# DUF967 domain protein (Tremellomycetes): minibinder mutation notes

Target, DUF967 domain protein from Tremellomycetes: MRKATDYSETDPELSSVLQEHEKTLRLPSFSAEIAWEIGSLLRKRFVEEKAPLGLSAAIQIRAFPEGSSKNPLVLFATTVGDVMPGISSLVAGKANVVSWTGRSTYLSRIDFKKHGIDLAEFGLPSPEYFMHGGAFPVRLVNHEAPVAVIIVSGMPSMADDHQIIVDTVEAYLASLK

Starting binder, a 72-residue minibinder: MTSKELFFLIWNASVAFLKENGPPDEVTEEDFEKFLDSFREKYKDDPNIDDIAELVKFLLTNNVQNGKLDEL

Predicted starting complex, target first:
Amino acid sequence: MRKATDYSETDPELSSVLQEHEKTLRLPSFSAEIAWEIGSLLRKRFVEEKAPLGLSAAIQIRAFPEGSSKNPLVLFATTVGDVMPGISSLVAGKANVVSWTGRSTYLSRIDFKKHGIDLAEFGLPSPEYFMHGGAFPVRLVNHEAPVAVIIVSGMPSMADDHQIIVDTVEAYLASLK
Amino acid sequence: MTSKELFFLIWNASVAFLKENGPPDEVTEEDFEKFLDSFREKYKDDPNIDDIAELVKFLLTNNVQNGKLDEL
């Protein structure tokens, strides 16, 4: 699959790359055990690929409980390295965007910028709705409503925060063959 | 008309349509598509109309499925 990190934020193809990620990377099932497995793979990938570069992140997976993003069911949470103070607010802010838009934060950002739209115009201001790459919806095959969100926050590049999730989910799906 | 102005024109009309025609379980996806088709025809010369209509549809469908129509 095409990688988001290969495209600048202004590249007209980036939206189609991000849409391909969300269309292709769907799970046959989801559970707390699957969240632990994906979260553990994501942590391992971060430790192997990003931590040697001196990078840090918070990693979280949340279920979408009925009726409230303010009281999320956290299925996986860890940090790698020394993350900035306030990282939990950025994690929550990214999750809130995915809950409202139903799309990854990076896809939402690119599509909203294309049309000059800001979530603040819906009464959903930053940083409570943090429209930066690094949160990805968990969808089941043939089911459009996300059932969970995978969040990475802490790297200087939001494309890297997004792409490490995509790479992990792709590897997880490949392991099921 | 700017892409933003067109988005909010269709968004506001769509929210009103969904609220007037009852809860999501009473309005079929087919009915909402027919409603959006009127905008696709009216603004067929705007290069962004199809992208905007699809974005409006996707965002509203997600919020309706999550029980948030009354908050819009």

Every structure and every effect described here is computed, with the binding interface of each predicted complex as the basis for judgement; nothing has been measured.

## 1. Lys4→Arg + Leu59→Glu

Against the starting design, which serves as the first reference, this pair of mutations is expected to reduce affinity by a large margin. The reference stays as it is.

Lys4 sits on the binder's helix 1. In the reference its backbone hydrogen-bonds with the backbone of the target's His115, while its side chain forms a salt bridge with the target's Glu121. Leu59, on helix 3, packs against the target's Trp100, Thr101 and Phe112. With both mutations in place, the model no longer settles on a trustworthy arrangement of the two proteins, so the new contacts cannot be read. Putting a negative charge where a greasy leucine met Trp100 and Phe112 is a plausible cause, since those surfaces offer a carboxylate little. Arginine keeps the positive charge at position 4, but the two changes come together and their shares cannot be separated.

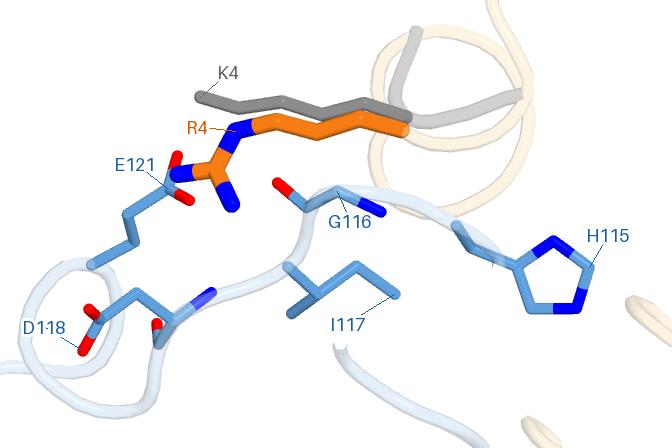
Lys4→Arg laid onto the earlier design's pose, with the old side chain in gray, the new one in orange and the target's His115, Gly116, Ile117, Asp118 and Glu121 in blue. In every panel, a dashed line is a polar contact in that particular model; the discussion ignores those that don't recur across predictions.

## 2. Lys4→Arg + Asn66→Gly

Predicted affinity falls with this pair, and the starting design remains the reference.

Here the arginine can be followed. Arg4 keeps the backbone pairing with the target's His115 and the salt bridge with Glu121, and it adds packing against Gly116. Asn66, near the end of helix 3, makes only slight contact with the target's Ser99 in the reference, and Gly66 makes no lasting contact at all. Elsewhere, the binder's Lys68 picks up a hydrogen bond to Ser99. On contacts alone, little seems to be lost. One possible reason for the decline is that glycine, having no side chain, makes a helix more flexible, but the arginine cannot be cleared either, because the two mutations are not tested apart.

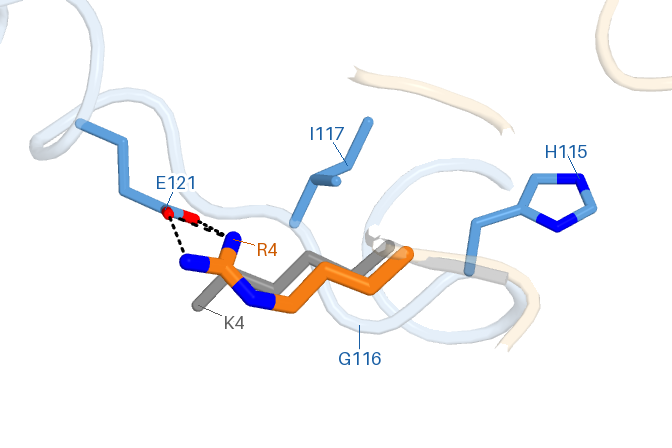
Lys4→Arg, shown with the target's His115, Gly116, Ile117 and Glu121.

## 3. Asn62→His

This single mutation is expected to enhance affinity, and the design carrying it becomes the new reference.

Position 62 is on helix 3, facing the target's stretch from Ser99 to Gly102. The original Asn62 side chain hydrogen-bonds to the backbone of Ser99 and Trp100 and packs on Thr101 and Gly102. His62 keeps the bond to the Ser99 backbone, exchanges the Trp100 one for the backbone of Gly102, and still packs on Thr101 and Gly102. There is a price next door: the binder's Asn63 loses its hydrogen bond to the Trp100 side chain and its packing there, though it still bonds to the Trp100 backbone. The gain may come from histidine's larger, aromatic ring, which can offer both polar contact and surface to this stretch.

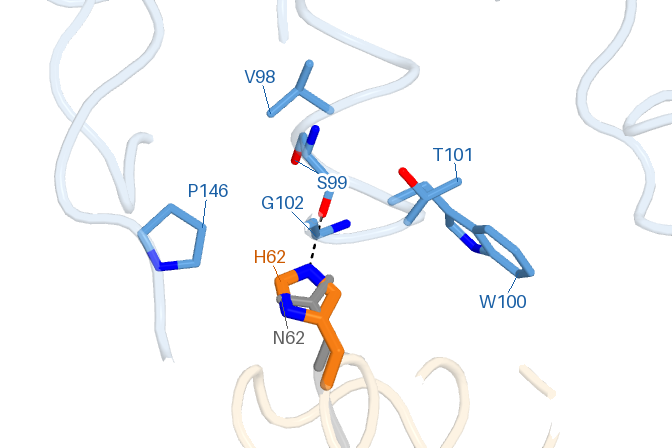
Asn62→His, shown with the target's Val98, Ser99, Trp100, Thr101, Gly102 and Pro146.

## 4. Lys4→Asn

Compared with the His62 reference, predicted affinity drops, and the mutation is not kept.

This time position 4 changes alone. Lys4 pairs backbone to backbone with the target's His115 and holds Glu121 through a salt bridge. Asn4 preserves the backbone pairing and even adds a hydrogen bond to the backbone of Gly116, but its link to Glu121 is now an ordinary hydrogen bond. Asparagine is neutral and shorter than lysine, so the likely cost is the lost charge attraction to an acidic residue. An extra hydrogen bond does not appear to make up for it.

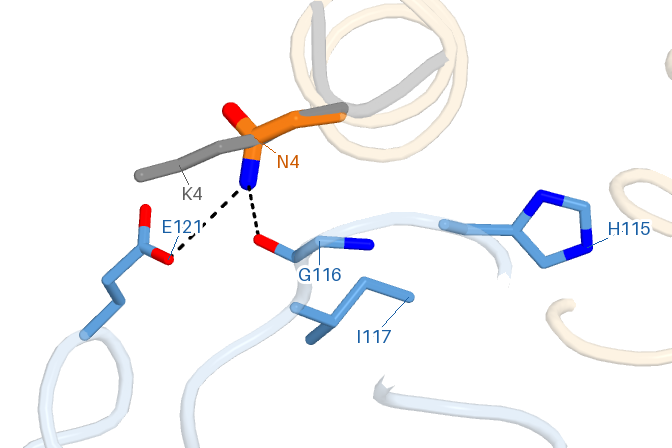
Lys4→Asn, shown with the target's His115, Gly116, Ile117 and Glu121.

## 5. Phe8→Tyr + Leu55→Ile

Together these two mutations are expected to weaken binding, so the His62 design stays the reference.

Phe8, on helix 1, packs on the target's Ile117, Glu121 and Phe122. Tyr8 gains a hydrogen bond to Glu121 and still packs on Phe122, but its packing on Ile117 is gone. On helix 3, Leu55 only grazes several target residues, whereas Ile55 packs on Asp111. Other contacts shift too: the binder's His62 packs on the target's Pro146, and Asp51 gains a hydrogen bond to His115 while coming close to Asp111, which carries the same negative charge. That repulsion may contribute to the loss, although the design also gains contacts, and the pair leaves open which mutation matters more.

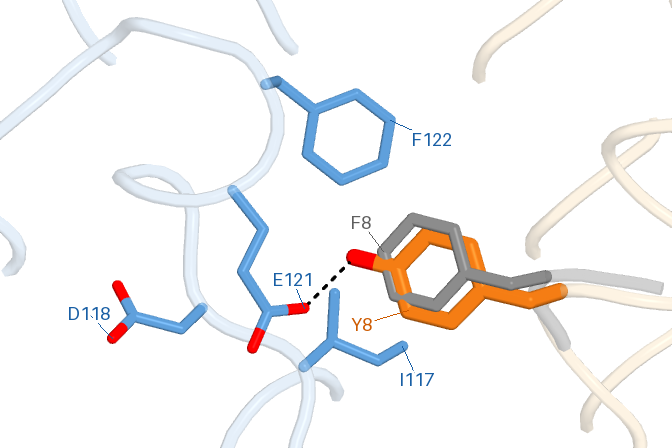
Phe8→Tyr, shown with the target's Ile117, Asp118, Glu121 and Phe122.

## 6. Phe58→His

Predicted affinity is essentially unchanged, and the His62 design continues as the reference.

Phe58, on helix 3, packs on the target's Gly102 and Arg103. His58 still packs on Arg103 but gives up Gly102, and it adds hydrogen bonds to Arg103 and to the backbone of Thr101. Nearby, the binder's Asn63 regains packing on Trp100. The likeliest reading is a trade, with new polar contacts offsetting the lost hydrophobic surface. This spot seems to accept either kind of aromatic ring.

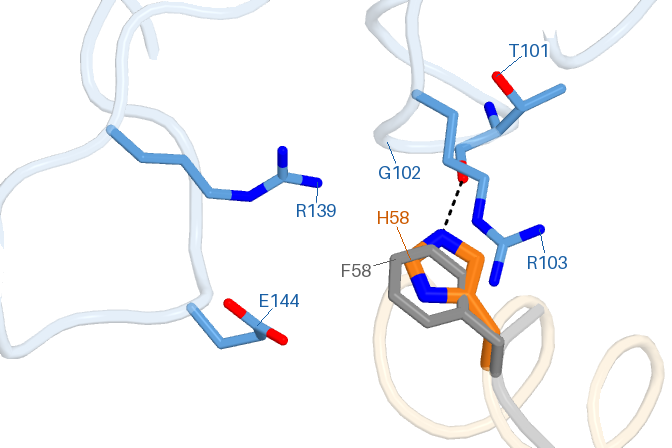
Phe58→His, shown with the target's Thr101, Gly102, Arg103, Arg139 and Glu144.

## 7. Asn63→Phe + Leu72→Phe

A steep fall in predicted affinity follows this pair, and neither mutation is carried forward.

Asn63, on helix 3, holds the backbone of the target's Trp100 with its side chain. Phe63 packs on Trp100 instead, and that hydrogen bond disappears, as phenylalanine has no polar group in its side chain to make one. Leu72, at the binder's very end, hardly reaches Trp100, while Phe72 packs on Phe122. Meanwhile Trp11 on helix 1 loses its own packing on Trp100. More aromatic surface therefore does not bring a better predicted interface here, though the two phenylalanines arrive together and neither can be singled out.

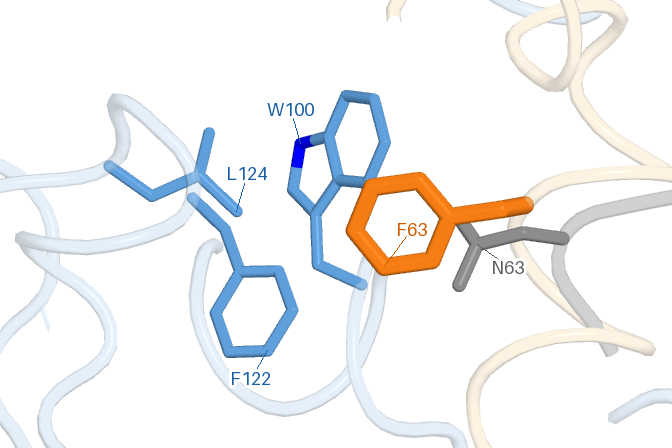
Asn63→Phe, shown with the target's Trp100, Phe122 and Leu124.

## 8. Asn63→Gln + Gln65→Arg

This pair is expected to improve affinity over the His62 design, and it becomes the reference along with the His62 it already carries.

Gln63 keeps the side-chain hydrogen bond to the Trp100 backbone and also packs on Trp100. Two positions along helix 3, Gln65 has no lasting contact with the target, but Arg65 packs on the target's Glu144. Glutamine is one carbon unit longer than asparagine while keeping the same amide group, which may let it do both jobs at Trp100. Arg65 brings a positive charge near an acidic residue, so it could help as well; the pair does not show how the benefit is divided.

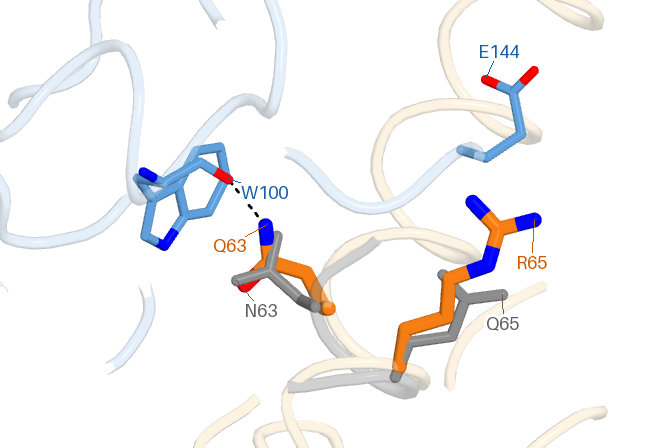
Asn63→Gln and Gln65→Arg, shown with the target's Trp100 and Glu144.

## 9. Asp31→Glu + Glu71→Gln

No real change in predicted affinity results, and the reference stays the same.

Asp31 lies on helix 2 and Glu71 in the loop at the binder's tail. Neither makes lasting contact with the target, before or after mutation. The first swap keeps the negative charge and the second removes one, yet away from the interface neither has a visible role in binding.

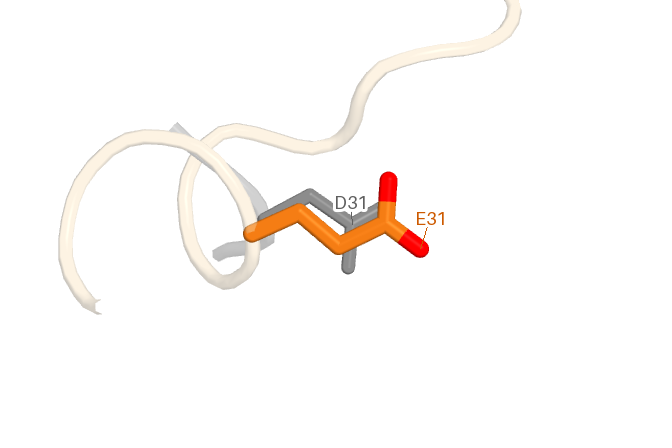
Asp31→Glu, with no target residue close enough to be drawn.

## 10. Asp25→Asn

Predicted affinity holds level, so the mutation is not adopted.

Asp25 is in a loop and has no lasting target contact; Asn25 has none either. Removing this negative charge appears to matter little, which fits a residue far from the target's surface.

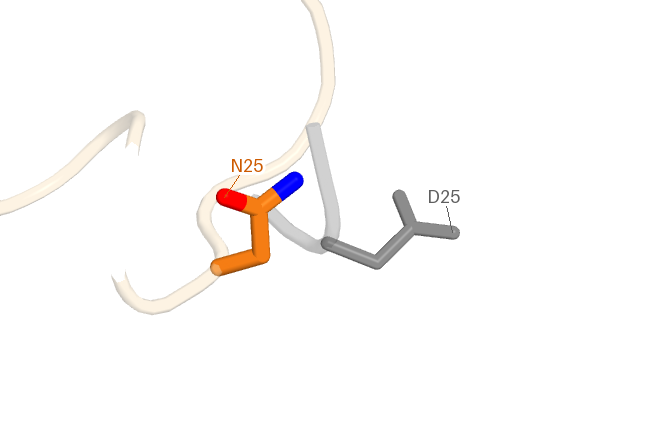
Asp25→Asn, with no target residue close enough to be drawn.

## 11. Lys68→Arg

This mutation is expected to leave affinity about where it was, and the reference is retained.

Lys68, in the loop after helix 3, has no lasting contact in the reference. Arg68 hydrogen-bonds to both the backbone and the side chain of the target's Ser99. The contacts look like an improvement, but the prediction does not reward them. Perhaps bonds made by a long, flexible side chain at the edge add little; the contacts themselves do not settle it.

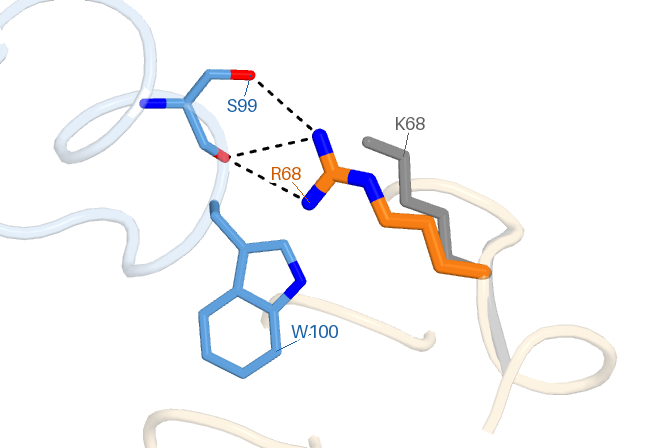
Lys68→Arg, shown with the target's Ser99 and Trp100.

## 12. Thr61→Met + Val64→Ile

Predicted affinity barely moves, and the reference carries on unaltered.

Both residues are on helix 3, but neither touches the target steadily in either version. Their neighbours 62, 63 and 65 do, so being on the binding helix is not enough to give a residue a direct role. Both new side chains are hydrophobic, and the pair seems to be tolerated.

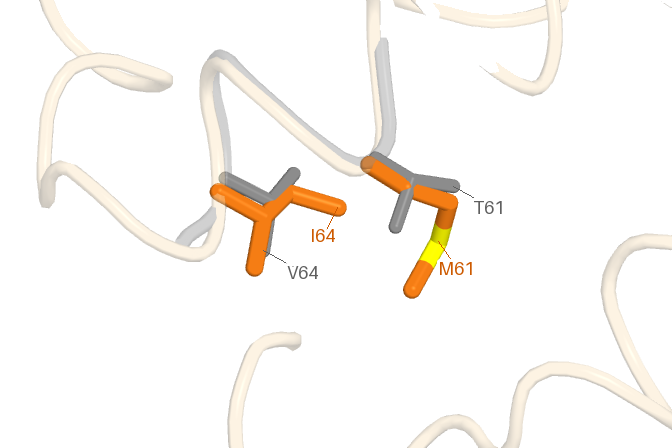
Thr61→Met and Val64→Ile, with no target residue close enough to be drawn.

## 13. Leu9→Glu

Affinity is predicted to stay about the same, and Leu9 remains in the reference.

Leu9 is on helix 1, right beside Phe8, but makes no lasting contact with the target, and neither does Glu9. Exchanging a hydrophobic residue for a charged one is drastic chemistry, so the flat result suggests that this site has little influence on the interface.

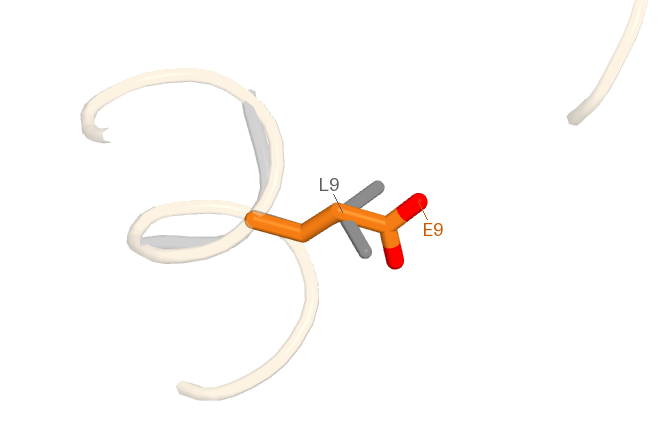
Leu9→Glu, with no target residue close enough to be drawn.

## 14. Lys4→Thr + Phe58→Tyr

The pair is expected to reduce affinity, and the reference keeps both original residues.

Thr4 makes a side-chain hydrogen bond to the backbone of the target's His115, but the backbone-to-backbone pairing and the salt bridge with Glu121 are both gone. Tyr58, by contrast, gains plenty: hydrogen bonds to the Gly102 backbone, Arg139 and Glu144, plus packing on Arg103 and Glu144. The lost charge pairing at position 4 is a reasonable suspect, since threonine is neutral, but Tyr58 is never seen on its own.

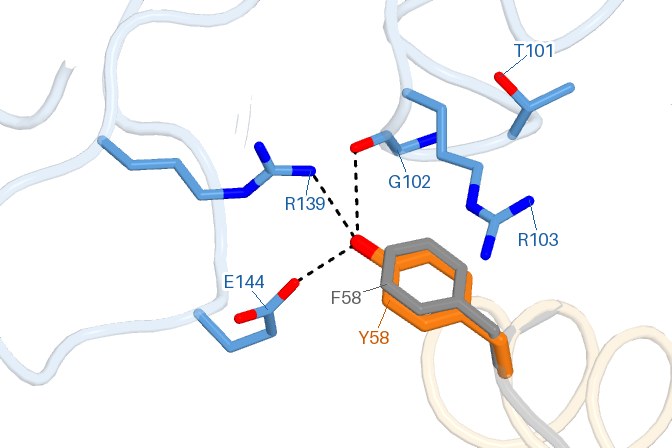
Phe58→Tyr, shown with the target's Thr101, Gly102, Arg103, Arg139 and Glu144.

## 15. Ile10→Val + Lys68→Arg

Again predicted affinity is roughly level, and the reference is kept.

Ile10, on helix 1, has no lasting target contact, nor does Val10, a slightly smaller hydrophobic residue. Arg68 forms the same two hydrogen bonds to Ser99 as it does alone, with the same lack of predicted benefit.

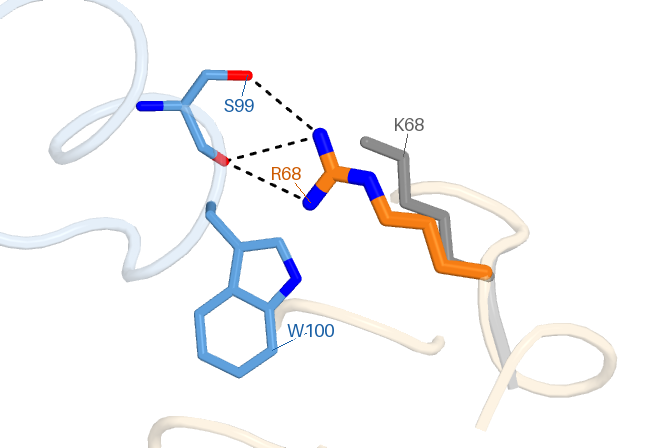
Lys68→Arg, here alongside Ile10→Val, shown with the target's Ser99 and Trp100.

## 16. Asp31→Glu + Lys68→Arg

This combination also leaves predicted affinity about even, and the reference does not change.

Glu31 stays clear of the target, as Asp31 does, while Arg68 once more bonds to the backbone and side chain of Ser99. Those bonds recur reliably in the models, yet bring no expected gain.

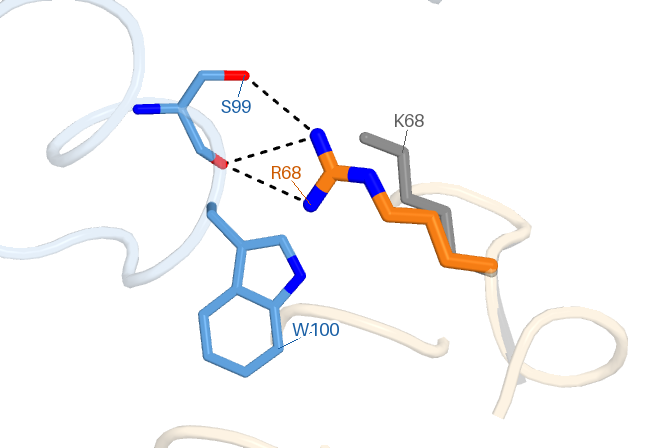
Lys68→Arg, here alongside Asp31→Glu, shown with the target's Ser99 and Trp100.

## What this target wants from a binder

The best design overall is the reference from step 8, which differs from the start by Asn62→His, Asn63→Gln and Gln65→Arg. It is predicted to bind better than the starting design; whether it binds at all is unknown.

Final binder: MTSKELFFLIWNASVAFLKENGPPDEVTEEDFEKFLDSFREKYKDDPNIDDIAELVKFLLTHQVRNGKLDEL

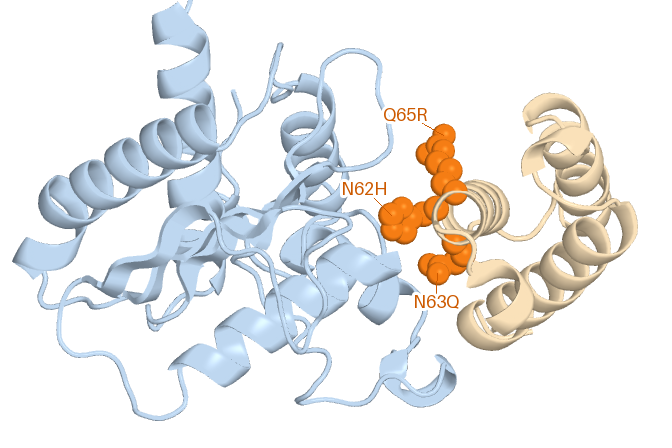
The whole final complex, with the target in pale blue, the binder in pale orange and the side chains that differ from the start as orange spheres.

The predictions favor a binder that presents two helices. On helix 1, position 4 should carry a positive charge to meet the target's Glu121: neutral asparagine is predicted to be weaker on its own, and threonine is weaker in a pair. Arginine keeps the salt bridge but appears only in losing pairs, so it remains an open question. Phe7, Phe8 and Trp11 supply hydrophobic and aromatic surface for Ile117, Phe122 and Trp100; tyrosine at position 8 is doubtful, though tested only alongside another change.

On helix 3, position 62 favors histidine, which combines polar contact with packing along Ser99 to Gly102. Position 63 seems to want a side chain that can hydrogen-bond to the Trp100 backbone and also cover the ring, as glutamine does; phenylalanine there accompanies a large predicted loss. A positive residue at 65, near Glu144, is promising but not proven separately. Position 58 takes phenylalanine or histidine equally well, and position 59 is best left hydrophobic, with the caution that glutamate was tried only in a pair.

What to avoid, then, is giving up the charge opposite Glu121, placing a negative charge against the hydrophobic patch, or adding aromatic bulk at the expense of polar contacts around Trp100. New hydrogen bonds are no guarantee either, as Arg68 shows. Changes at positions that never touch the target, such as 9, 25 and 31, are expected to do little for affinity.